Student: How does a binder grip a surface that mixes exposed aromatic rings with charges of both signs? That is the problem posed by this site on a GntR family transcriptional regulator from Micromonospora, and our binder is a nanobody.

The target sequence is MPTPHYGQPRYRFIASDLRERIESGAIPPGSLLPTESALTAEYRTSRGTVRQAIAALRDDGLVATEHGRGTVAQMRSIDNPLPEGLEIETRQRTVAASTELARLFGVDVDTPLLERETIARRHEAVESVTRIYHLPTQVV

The starting nanobody is QVQLVESGGGLVQAGGSLRLSCAASGFTVSSNSMYWYRQAPGKEREWVAAIGAIGGITEYADSVKGRFTISRDNAKNTVYLQMNSLKPEDTAVYYCYVFAGTQYWGQGTQVTVSA

Predicted complex (target, then binder):
Amino acid sequence: MPTPHYGQPRYRFIASDLRERIESGAIPPGSLLPTESALTAEYRTSRGTVRQAIAALRDDGLVATEHGRGTVAQMRSIDNPLPEGLEIETRQRTVAASTELARLFGVDVDTPLLERETIARRHEAVESVTRIYHLPTQVV
Amino acid sequence: QVQLVESGGGLVQAGGSLRLSCAASGFTVSSNSMYWYRQAPGKEREWVAAIGAIGGITEYADSVKGRFTISRDNAKNTVYLQMNSLKPEDTAVYYCYVFAGTQYWGQGTQVTVSA
């Protein structure tokens, strides 16, 4: 191994930062991560350090290498099983925009919105509810 | 256009404190990893601290860990570096850095720590 480079972020920071970008959806599941070359420029580090960070993400099931395409962010449930006793339910439906959502989206109250709801339960007890709202996709 | 403007540098006695600010425009600090670097005379620019994008995880160079704290104010689109227990070897020009399609640097702010 070459001597460590002083004055640059460690691979653990880079792995953690990429993990947060993947888990938040800033890098959506199924999309490509930036290339190794782009990541070395972004984090001002060596290609070896970037590879260590990507390897850590791969070991955790958050990314996969797709030959000829690059490194792809993964769906959490496929490559990283949920903790024992935790169940996830996801549904999508059309809901009428509430006053608050209408204001935030800049639309009329009762405008149809797509709602994706994810409920996490442990032993039948709800631990979390996540709701994501989108304007319906229009054909253009 | 991405712009970074550092402020808050100055002259301080050893053991003292300073808080540096990096005001950002042209991008959102909450959506980007933000970094502080420093460059002492005759030396290469070195990384000091980082704050991650969305979750805000932090990391520090060993030489400043426990003395410096990086933080972010999303409402003001500003990143801070709180520097405590300053030492003469902390004397440098401090730069804010972001990668937003390419590398962007602020103009730097001088920190001088006297014995």

Tutor: It needs nonpolar surface against the rings and suitable partners for the charges. All structures and outcomes here are computed predictions, not measurements. Nanobody residues are numbered sequentially along the chain, and each variant is compared with the baseline, the best design so far.

Student: The nanobody's Phe99, in CDR3, rests against the target's Ala41 and Glu42. Is binding lost with Phe99 to Tyr?

Tutor: No, it is predicted to be preserved, and the baseline stays. Tyrosine touches the same two residues, and its hydroxyl seems to add nothing.

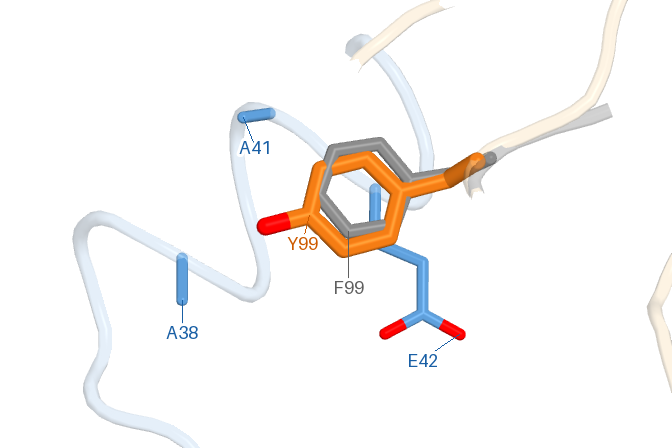
Phe99 to Tyr beside the target's Ala38, Ala41 and Glu42, with the old side chain gray, the new one orange and target residues blue. In every panel, a dashed line is a polar contact in that particular model; the text follows the consensus of the predictions, so the two can differ.

Student: Glu59, in CDR2, forms a salt bridge with the target's Arg10 and touches its Phe13. How does Glu59 to Tyr fare, together with Phe99 to Lys?

Tutor: It is predicted to fare worse. No reliable pose emerges, so the new contacts are unknown. Losing the acid beside Arg10 could be costly, but so could putting a charge at position 99.

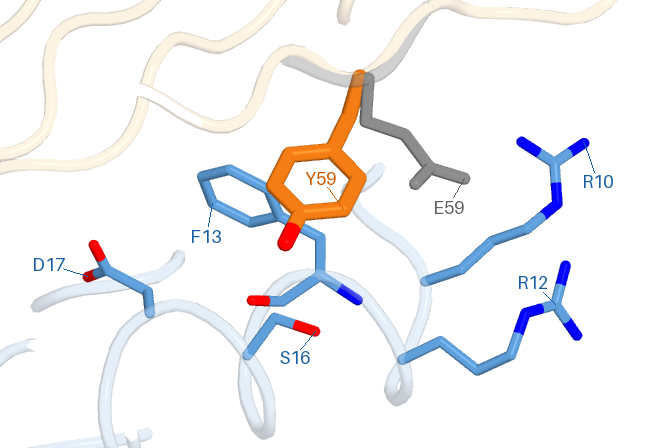
Glu59 to Tyr, laid onto the earlier pose, near the target's Arg10, Phe13 and Asp17.

Student: Tyr97, in CDR3, lies against the target's Arg44 and hydrogen-bonds to the backbone of its Ala41 and Glu42. Is Tyr97 to Ile predicted to be an improvement?

Tutor: No, a step backward, again without a trustworthy pose. Isoleucine has neither the hydroxyl nor the flat ring, and either loss might matter.

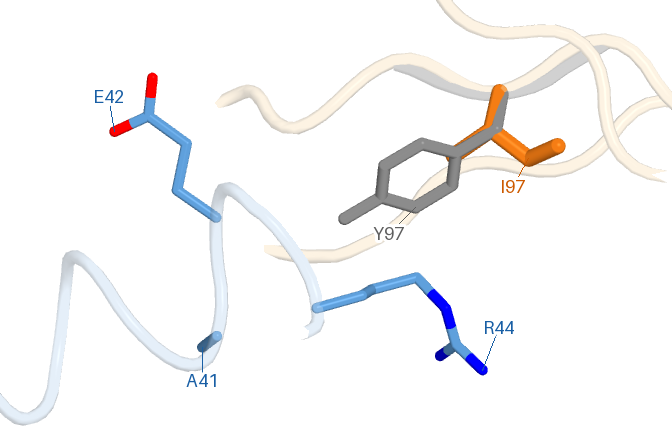
Tyr97 to Ile, laid onto the earlier pose, with the target's Ala41, Glu42 and Arg44.

Student: Ser33, in CDR1, hydrogen-bonds to the target's Asp17, and Gln103, in CDR3, to its Arg44 and Ala41 backbone. With Ser33 to Val and Gln103 to Glu, should we expect improvement?

Tutor: Yes, improvement is expected, and both mutations enter the baseline. Val33 nestles against the target's Phe13 and Tyr43, while Glu103 forms a salt bridge with Arg44. The nanobody's Tyr35 and Tyr37 gain hydrogen bonds, though Tyr97 loses its bond to Ala41. Covering rings and pairing charges both make sense, but the credit cannot be divided.

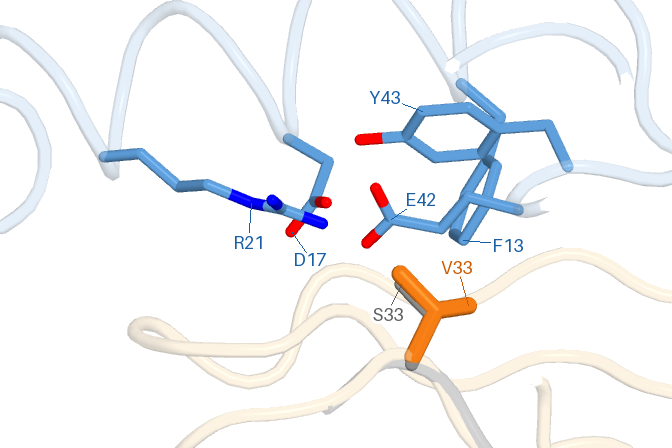
Ser33 to Val, with the old binder laid onto the new pose, near the target's Phe13, Asp17 and Tyr43.

Student: Phe99 still sits on the target's Ala41 and Glu42. Does the nanobody bind better with Phe99 to Leu?

Tutor: No, predicted binding is about the same, so Phe99 stays. Leucine covers the same pair, which suggests that nonpolar bulk is enough here without a ring.

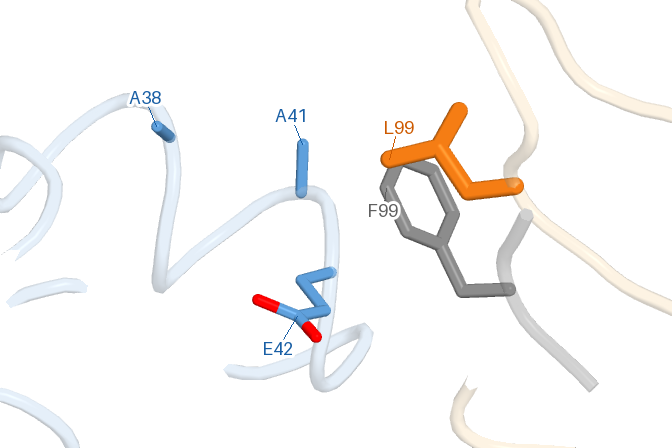
Phe99 to Leu beside the target's Ala38, Ala41 and Glu42.

Student: Glu103 now pairs with the target's Arg44. Does binding suffer with Glu103 to Arg?

Tutor: Yes, predicted binding declines. The salt bridge disappears and Arg103 hardly reaches Arg44, probably because two positive charges make poor neighbours.

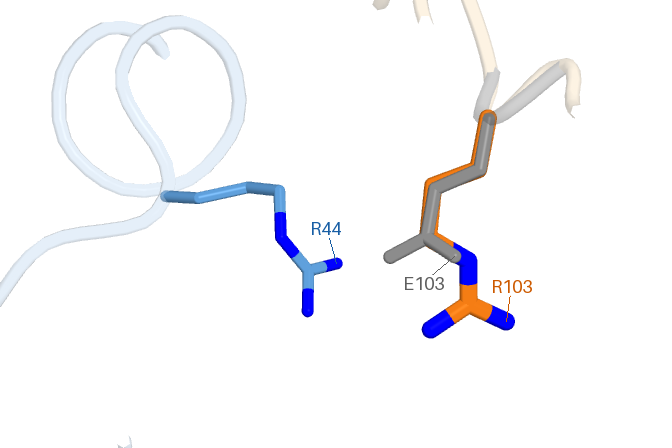
Glu103 to Arg, with the old binder laid onto the new pose, near the target's Arg44.

Student: In CDR2, Ala50 touches the target's Phe13 and Thr58 only grazes it. How do Ala50 to Ile and Thr58 to Ile fare together?

Tutor: They fare worse in the prediction. Ile50 still touches Phe13 and Ile58 still grazes it, so the contacts don't explain the decline. Crowding is possible, but neither mutation is isolated.

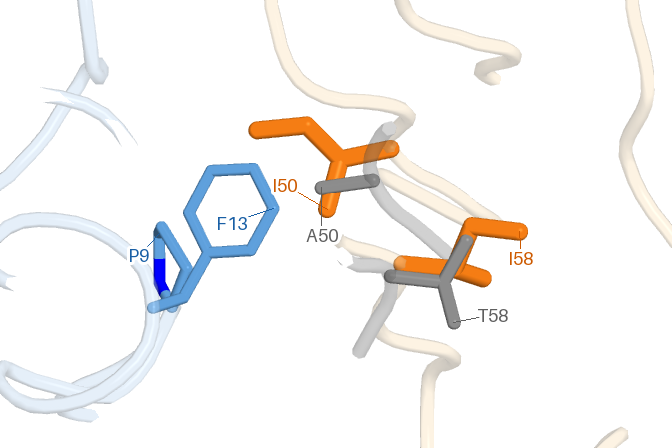
Ala50 to Ile and Thr58 to Ile near the target's Pro9 and Phe13.

Student: Back to Glu59, with its salt bridge to the target's Arg10 and its contact with Phe13. Is Glu59 to Asp predicted to improve on the baseline?

Tutor: Yes, and it is carried forward. Asp59 keeps the Phe13 contact and, in this pose, trades the salt bridge for a hydrogen bond to the Arg10 backbone. The shorter side chain may hold its negative charge in a better place.

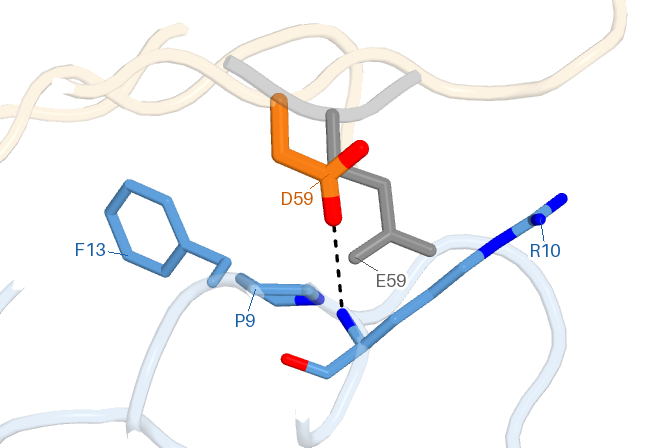
Glu59 to Asp with the target's Pro9, Arg10 and Phe13.

Student: Thr58 skims the target's Phe13, and Tyr97 now just leans on its Arg44. If we introduce Thr58 to Ser and Tyr97 to Phe, should the binder improve?

Tutor: Yes, a gain is expected, and both join the baseline. Ser58 remains peripheral and Phe97 stays on Arg44. In the framework, the nanobody's Tyr37 reaches the target's His5, and its Arg45 forms a backbone hydrogen bond with the target's Tyr6. Either mutation could be responsible. Since isoleucine did poorly at 97, the ring seems to matter more than the hydroxyl.

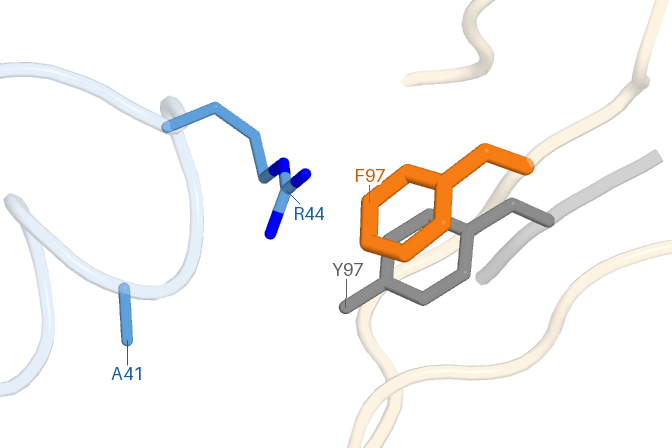
Tyr97 to Phe with the target's Ala41 and Arg44.

Student: Gly55, in CDR2, hydrogen-bonds through its backbone to the target's Glu20, and Phe99 covers its Ala41 and Glu42. Is binding better with Gly55 to Tyr plus Phe99 to Leu?

Tutor: No, it is predicted to be far worse. Tyr55 keeps the hydrogen bond and adds contact with Glu20, and Leu99 keeps both partners, so the contacts offer no explanation. Leucine was harmless on an earlier baseline, which casts suspicion on Tyr55. The loop may need a backbone shape that glycine adopts more easily.

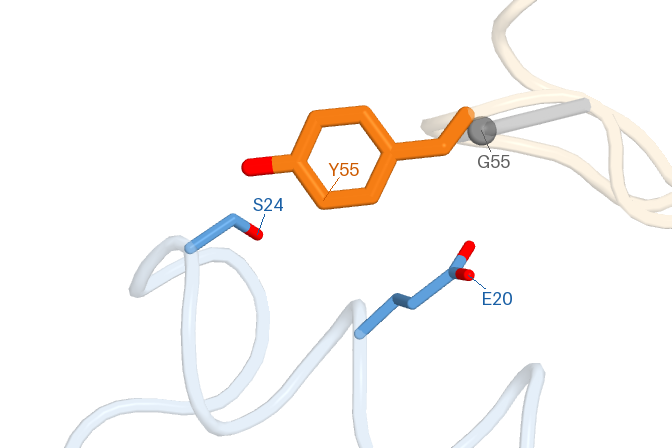
Gly55 to Tyr near the target's Glu20 and Ser24.

Student: One of Phe99's two target partners, Glu42, is acidic. Is binding lost with Phe99 to Arg?

Tutor: Yes, predicted binding falls sharply. Arg99 touches only Ala41 and makes no salt bridge with Glu42. Elsewhere, the baseline's Asp59, which by now has a salt bridge to the target's Arg10, loses it, and Glu103 loses a hydrogen bond to the target's Thr3. Position 99 apparently suits an uncharged, largely nonpolar side chain.

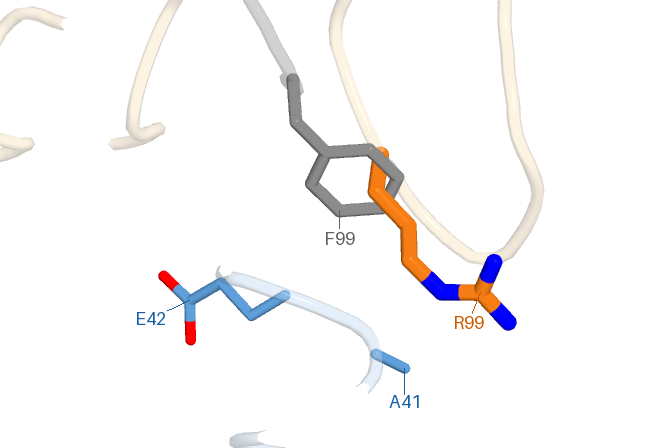
Phe99 to Arg beside the target's Ala41 and Glu42.

Student: Gly52, in CDR2, only brushes the target's Phe13 and Asp17. How does Gly52 to Ser compare with the baseline?

Tutor: It is predicted to fare worse. Ser52 presses on both and hydrogen-bonds to the target's Glu20, but the nanobody's Val33 and Tyr35 stop packing against the target's Tyr43. Even a small side chain here may push the neighbouring contacts out of place.

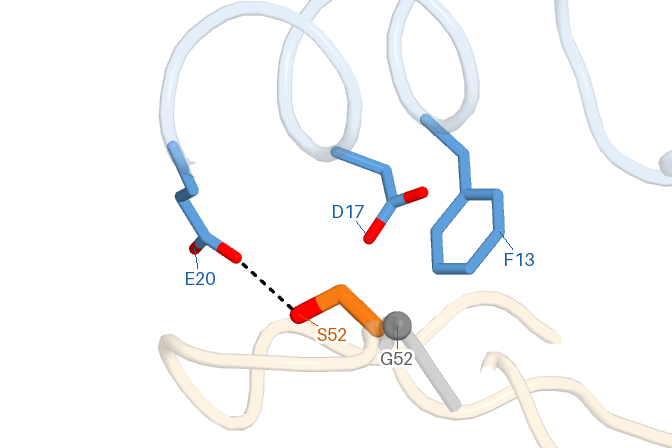
Gly52 to Ser among the target's Phe13, Asp17 and Glu20.

Student: Asp59 engages both the backbone and the charge of the target's Arg10, and touches its Phe13. Is Asp59 to Gly predicted to be an improvement?

Tutor: No, a large step backward, with no dependable pose. Glycine has no side chain to make those contacts, which suggests that this position is an anchor.

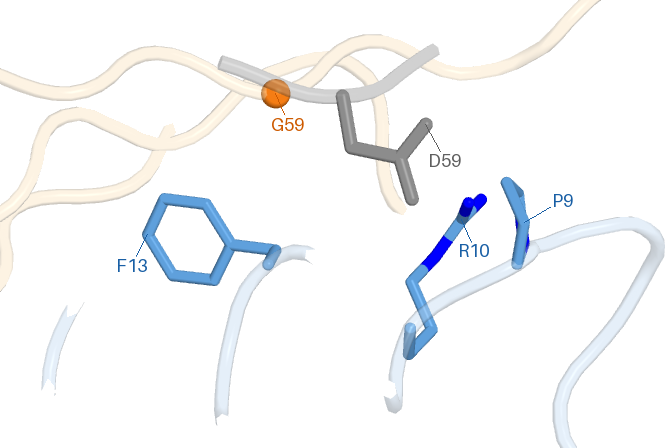
Asp59 to Gly, laid onto the earlier pose, with the target's Pro9, Arg10 and Phe13.

Student: With Asp59 holding the target's Arg10 and Ser58 grazing its Phe13, what should we expect from Ser58 to Thr plus Asp59 to Asn?

Tutor: Expect a steep decline. Asn59 keeps the backbone hydrogen bond and the Phe13 contact but cannot form the salt bridge, and contacts with the target's His5 and Tyr6 are lost too. Thr58, still peripheral, belonged to earlier baselines, so the missing charge is the likelier cause, though it isn't isolated.

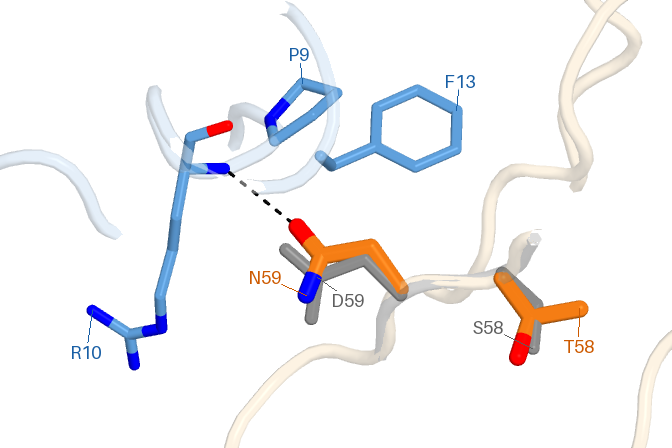
Asp59 to Asn and Ser58 to Thr, with the old binder laid onto the new pose, near the target's Pro9, Arg10 and Phe13.

Student: Ile54, in CDR2, lies against the target's Arg21. Does the nanobody bind better with Ile54 to Thr?

Tutor: No, about the same in the prediction, so Ile54 stays. Threonine keeps the Arg21 contact, suggesting that a smaller, more polar branched residue serves equally well.

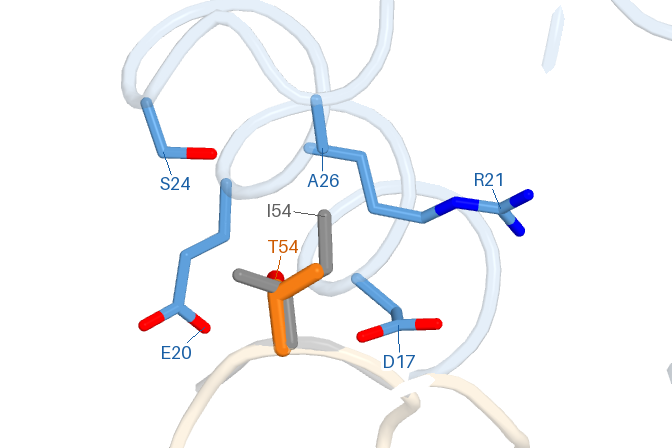
Ile54 to Thr near the target's Glu20, Arg21 and Ser24.

Student: Which design is best overall?

Tutor: The one combining Ser33 to Val, Thr58 to Ser, Glu59 to Asp, Tyr97 to Phe and Gln103 to Glu. It is predicted to be far better than the start, although its modelled interface is only moderately certain.

Its sequence is QVQLVESGGGLVQAGGSLRLSCAASGFTVSSNVMYWYRQAPGKEREWVAAIGAIGGISDYADSVKGRFTISRDNAKNTVYLQMNSLKPEDTAVYYCFVFAGTEYWGQGTQVTVSA

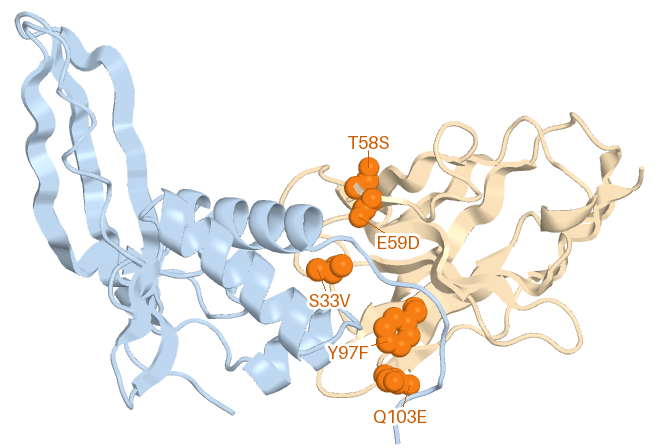
The final complex, with the target pale blue, the nanobody pale orange and side chains that differ from the start as orange spheres.

Student: So what does this target want from a binder?

Tutor: The predictions favor an acid at each of two target arginines: Asp59 for Arg10, and Glu103 for Arg44. They also favor a ring at 97 against Arg44, and Phe, Tyr or Leu at 99 over the target's Ala41 and Glu42. Compact Val33 and Ala50 cover the target's Phe13, while the nanobody's Tyr35, Tyr37, Arg45 and Trp47 hold the target's Tyr43, Arg44 and N-terminal loop. Position 54 accepts Ile or Thr.

The predictions argue against removing the charge at 59, placing arginine at 99 or 103, or putting isoleucine at 97. They also discourage enlarging Gly52 and, less certainly, Ala50 or Gly55. On this surface, extra contact alone does not guarantee better predicted binding.